# Editing a minibinder against a Chryseobacterium S24 family peptidase

Target, an S24 family peptidase from Chryseobacterium (possibly a single domain): MSLPFLTNGKYRAFPAKGDSMPPYKDGSYIVGKYIENIKDLKSGKSYVFVTLNDGISYKRLITLNEKSITVAADNSFYTPYDIPFGEIVEVWQYASGIFPEDFEPELFENYNVKEILLGIQKDIQILDEKFSKKLD

Starting minibinder: SLRMAREVERSVRRYLRREGKPEWTVRAGYDEAKGRYFLILESENTRLEVYEEAEPQLVIAAAIVRHFLS

The binder's third strand pairs through its backbone with target G9, Y11 and A13. Its second helix lies against a mostly hydrophobic surface that includes target L6, Y29, I98, F103, L107 and F108, while binder M4 reaches target I116.

All structures and outcomes here are computed, and none has been checked by experiment. Each candidate is compared with the reference, meaning the best design so far. Edits are always to the binder, and target residues are labelled as such.

## H67F

H67, in the second helix, rests against target I98. With H67F in place, predicted binding falls sharply, and the model finds no convincing docked arrangement. Phenylalanine looks like a natural partner for isoleucine, but this spot may need histidine's smaller, polar ring.

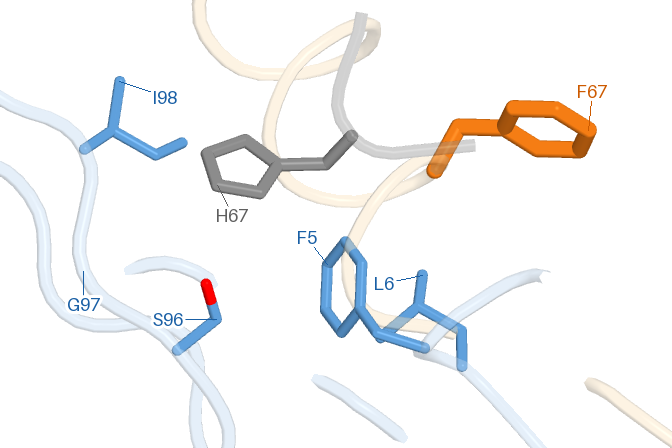
H67F overlaid on the reference pose near target S96 and I98, with the old side chain gray, the new one orange and target residues blue. Throughout, dashed lines are the polar contacts of just the one model drawn; only those that persist from model to model count as bonds in the text.

## E49L

E49, in the third strand, forms a salt bridge with target K10 and backbone hydrogen bonds with target Y11 and A13. The E49L variant is likely to bind far less avidly than the reference. It cannot be placed reliably on the target. Leucine can still make backbone bonds, so the lost charge is the more plausible cause.

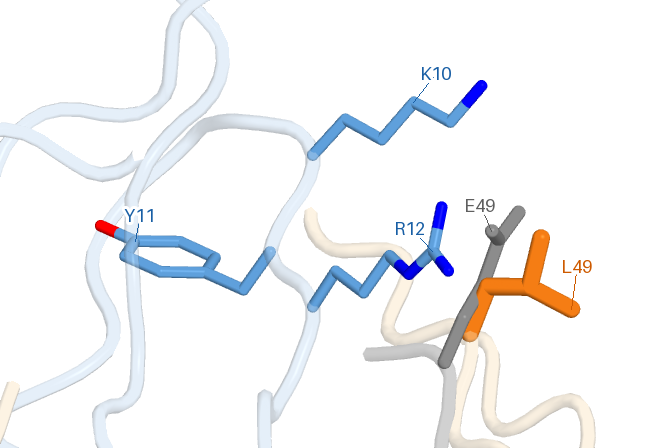
E49L overlaid on the reference pose beside target K10, Y11 and R12.

## E53K

E53 sits in the loop after the third strand and has no lasting contact with the target. The predicted verdict on E53K is a greatly improved binder, and it becomes the reference.

K53 makes no lasting contact either, although binder F68 now packs against target Y11. The target carries a net negative charge, so replacing an acid with a base may help at a distance. The contacts alone do not explain so large a gain.

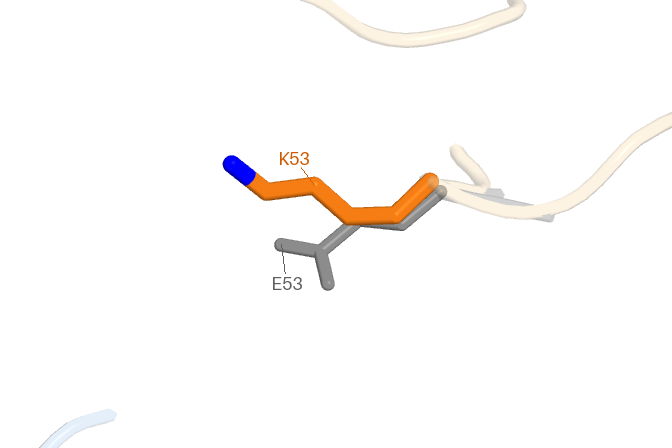
E53K with the earlier binder overlaid on the new pose and no target residue close enough to draw.

## Y15F

Y15, in the first helix, has no steady partner on the target. Upon Y15F, the complex is predicted to form much less readily.

F15 also lacks a partner, but the binder shifts. Its I64 gains contact with target F103, while F68 leaves target Y11 and H67 loses a hydrogen bond that the reference makes to target S96. The tyrosine hydroxyl may help position the binder indirectly.

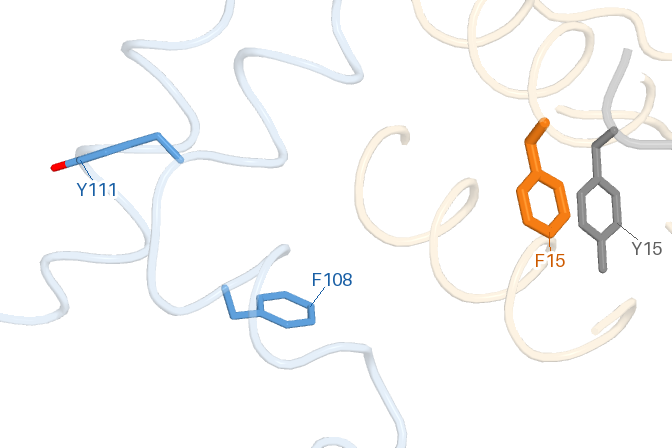
Y15F with target F108 and Y111.

## S70Q

S70, the binder's last residue, only grazes target S2 and L3. If you make S70Q, predicted binding goes up, and the edit joins E53K in the reference.

Q70 brushes the same residues and also target L6. Its longer side chain may cover the target's N-terminal loop a little better, though such light contact is thin evidence.

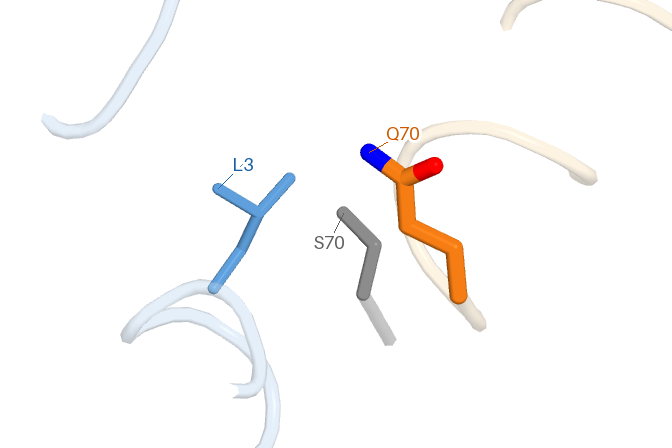
S70Q beside target L3.

## H67R

In this reference, H67 both hydrogen-bonds to target S96 and packs against target I98. With H67R in place, computed binding drops steeply.

R67 keeps the packing but loses the hydrogen bond. The pose moves, and binder V50 picks up target A13. Arginine is polar too, but it is probably too long and flexible to hold histidine's geometry.

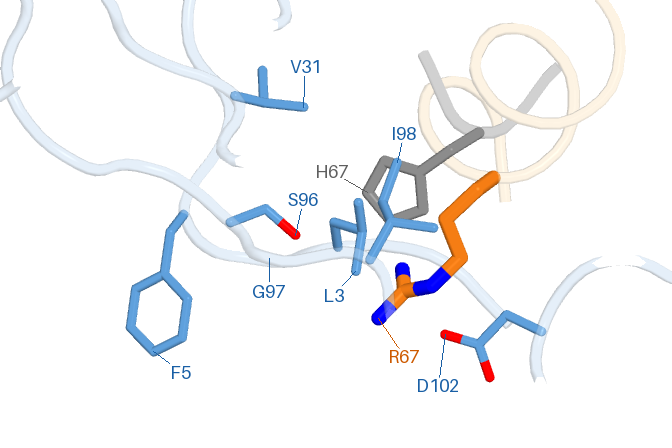
H67R among target V31, S96, I98 and D102.

## E52K

E52, in the third strand, lies against target Y29 and hydrogen-bonds to it. The E52K variant is expected to bind far less avidly than the reference, and no dependable pose emerges.

A carboxylate can accept a hydrogen bond from a tyrosine hydroxyl, which charged lysine cannot. That may be why the charge reversal favored next door at position 53 is costly here.

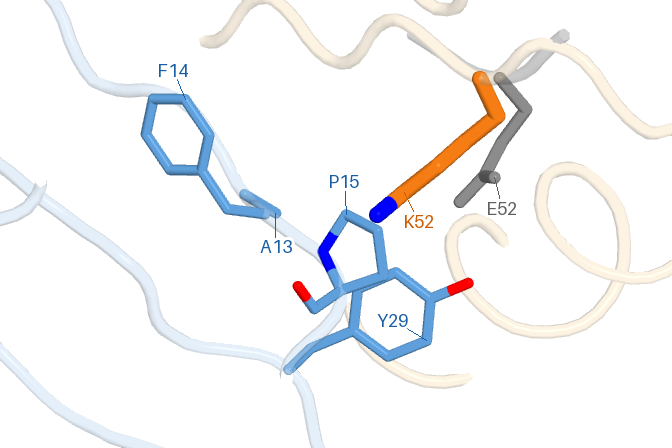
E52K overlaid on the reference pose near target A13, P15 and Y29.

## H67V

This candidate puts valine in place of the histidine that meets target S96 and I98. The computed verdict is a severely impaired binder, with no well-defined complex. Valine is short, has no side-chain hydrogen-bonding group and suits helices poorly, any of which could contribute.

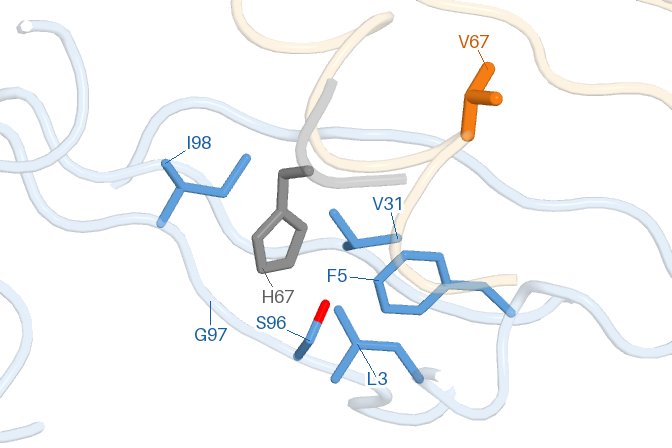
H67V overlaid on the reference pose near target V31, S96 and I98.

## E49L on the E53K/S70Q design

E49 still pairs with target Y11 and A13 and forms its salt bridge with target K10. Upon E49L, the modelled complex forms far less readily, and its arrangement is again uncertain. The edits gained elsewhere do not appear to compensate for losing this glutamate.

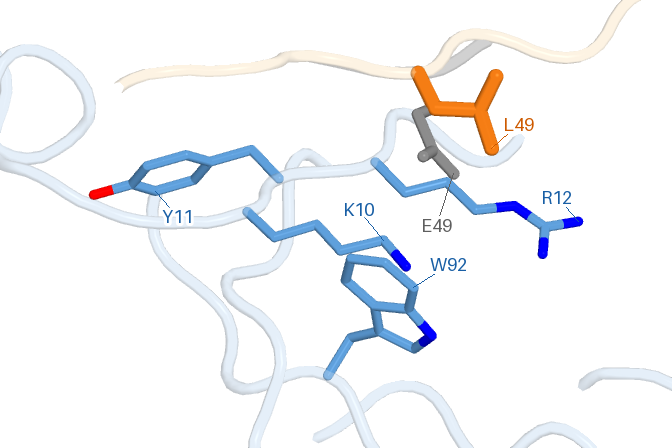
E49L overlaid on the reference pose with target K10, Y11, R12 and W92.

## T46I

T46, at the start of the third strand, packs against target Y11 in the reference. If you make T46I, binding is predicted to go up, and this edit is carried forward as well.

The pose adjusts, and I46 contacts target L6 and T7 as well as Y11. Isoleucine keeps the beta-branching that suits a strand and adds nonpolar surface, which probably fills this corner better.

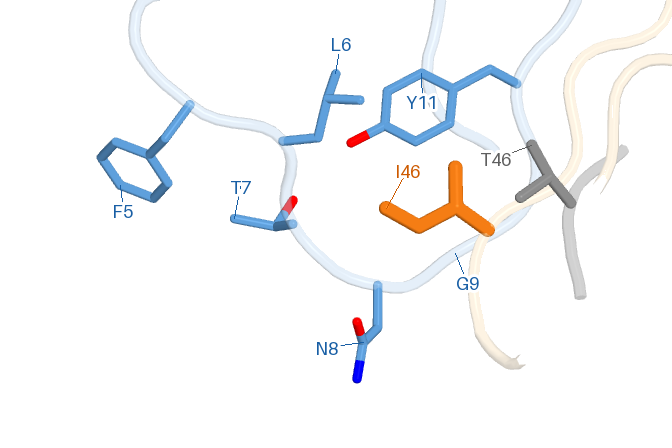
T46I beside target L6, T7 and Y11.

## E52K on the E53K/S70Q/T46I design

E52 retains its hydrogen bond to target Y29 in the new reference. With E52K in place, predicted binding falls a long way, and the model cannot settle on a pose. Seeing this in a second background supports the idea that position 52 needs an acceptor for the tyrosine.

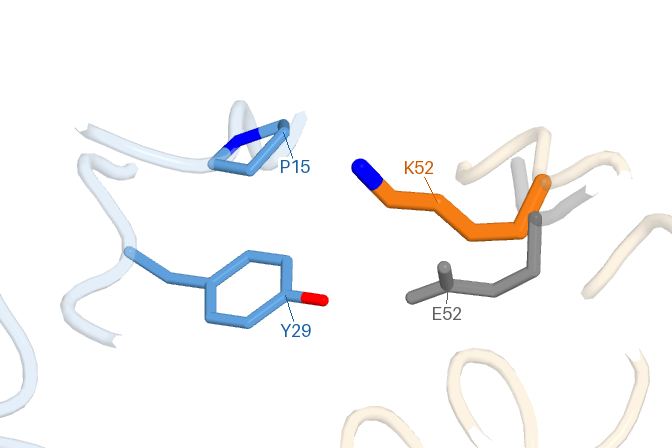
E52K overlaid on the reference pose next to target P15 and Y29.

## H67R on the E53K/S70Q/T46I design

H67 still bonds to target S96 and leans on target I98. The H67R variant is likely to bind much less avidly than the reference.

This time R67 packs against target I98 and D102 and forms a salt bridge with D102, but it has no bond to target S96. The new ion pair apparently cannot replace the fit of a compact, polar ring, something none of the substitutes at this position offers.

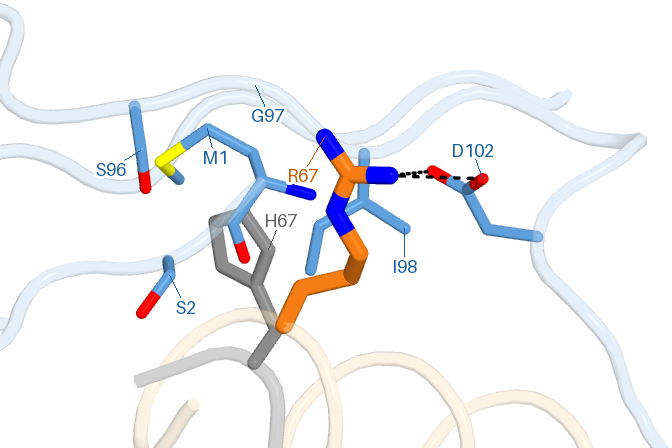
H67R with target S96, I98 and D102.

## Y51E

Y51, in the third strand, lies against target R12. The predicted verdict on Y51E is a heavily impaired binder.

E51 forms a salt bridge with target R12, binder R36 no longer crowds that like charge, and binder V50 gains target A13. However, the ring packing is gone, as is the bond from binder H67 to target S96. The electrostatics look tidier, but an aromatic face against the arginine seems to be worth more.

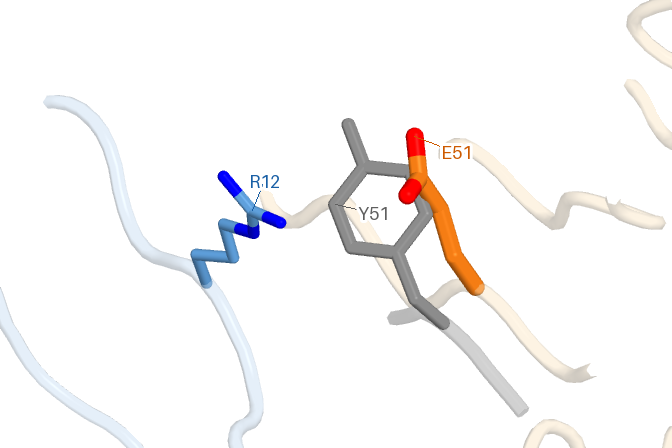
Y51E beside target R12.

## Q70A

Q70 makes only glancing contact with target S2 and L3. Upon Q70A, the complex is expected to form far less readily.

A70 makes a backbone hydrogen bond to target S2. Binder A63, I64 and H67 gain contacts with target F108, F103 and D102, respectively, but H67 loses its bond to target S96. Glutamine's reach may help seat the end of the helix, which would fit its advantage over both serine and alanine.

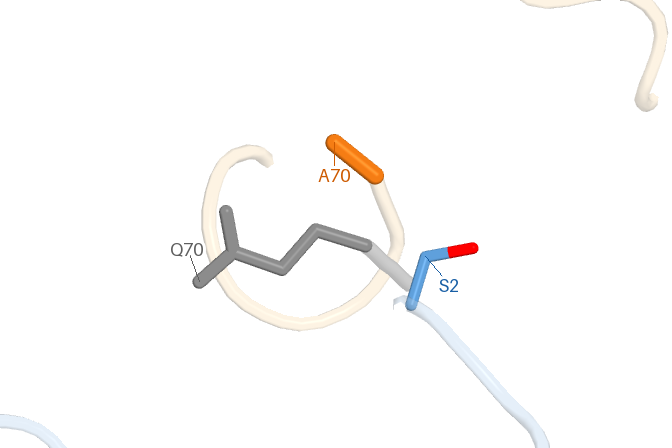
Q70A near target S2, with the earlier binder overlaid on the new pose.

## L69A

L69, near the end of the second helix, has no persistent target contact. If you make L69A, predicted binding goes down sharply, and no trustworthy pose remains. Interface contacts do not explain this, but the leucine may support the binder's own fold.

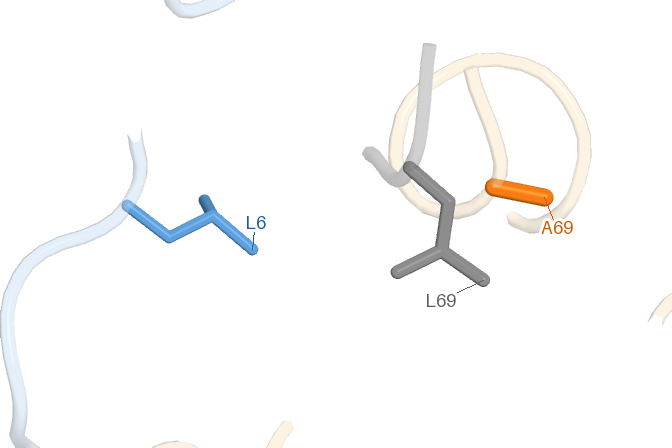
L69A overlaid on the reference pose near target L6.

## A54G

A54, in the loop leading to the second helix, makes no regular contact with the target. With A54G in place, computed binding falls markedly. G54 has no such contact either, so the cause is unclear. Glycine may loosen the link between the binding strand and helix.

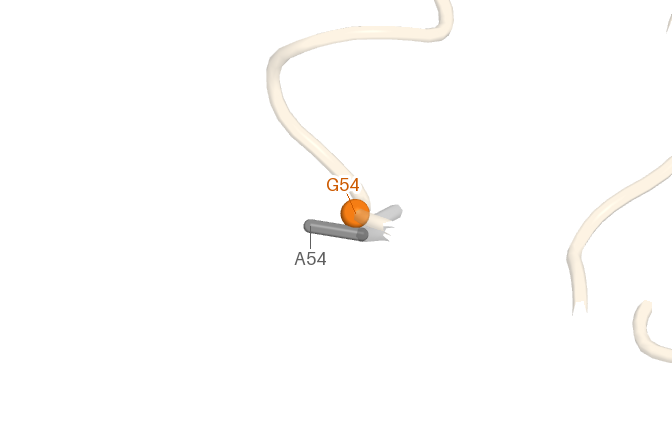
A54G with the earlier binder overlaid on the new pose and no target residue within drawing range.

## Y51Q

Here a neutral glutamine replaces the tyrosine that packs against target R12. The Y51Q variant is predicted to bind far less avidly than the reference.

Q51 hardly reaches target R12. As with Y51E, binder R36 no longer crowds that arginine, binder V50 gains target A13, and binder H67 loses its bond to target S96. Since charged and neutral replacements both fare poorly, the missing ring is the likely common cause.

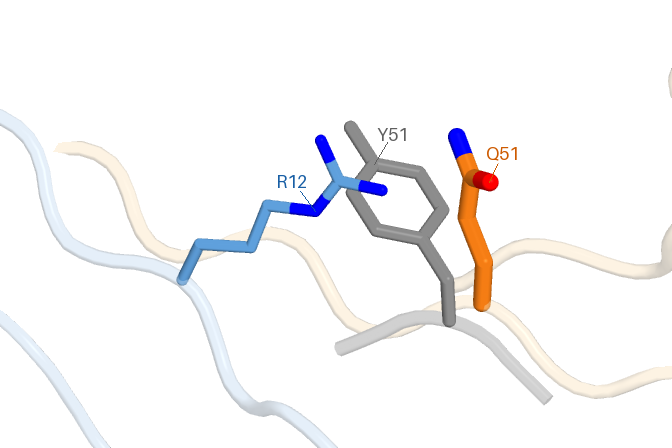
Y51Q beside target R12.

## The resulting design

The best design overall is E53K/S70Q/T46I, predicted to bind far better than the start and with a confidently modelled interface.

Its sequence: SLRMAREVERSVRRYLRREGKPEWTVRAGYDEAKGRYFLILESENIRLEVYEKAEPQLVIAAAIVRHFLQ

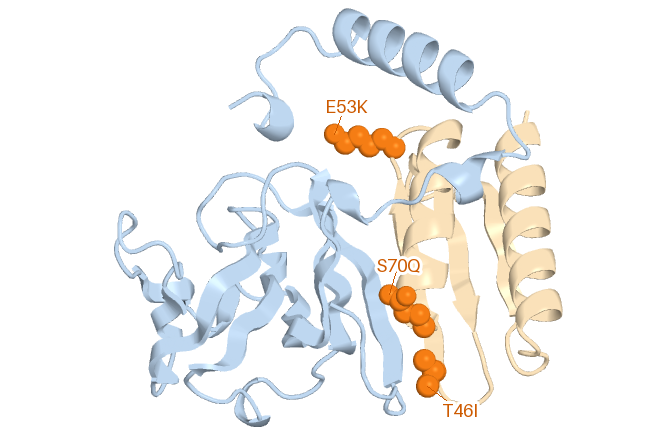
The final complex, with the target pale blue, the binder pale orange and the side chains changed from the start as orange spheres.

## What this target wants from a binder

The predictions favor a strand whose backbone, at binder positions 45, 47 and 49, pairs with target G9, Y11 and A13. Along it, they favor a branched hydrophobe at 46 for target L6 and Y11, an aromatic ring at 51 for target R12, and glutamate at 52 for target Y29. Glutamate is also preferred to leucine at 49, although its salt bridge to target K10 is not a steady feature of the final model.

On the helix, binder I60, A63, I64 and F68 cover the hydrophobic surface around target Y29, V31, I98 and F103, though those positions were not varied. Histidine is preferred at 67, against target S96 and I98. At the margins, the models favor lysine at 53 and glutamine at 70.

They disfavor reversing the charge at 52 and trading the rings at 51 or 67 for salt bridges. They also argue against trimming binder Y15, A54 or L69, each of which appears to matter without steadily touching the target.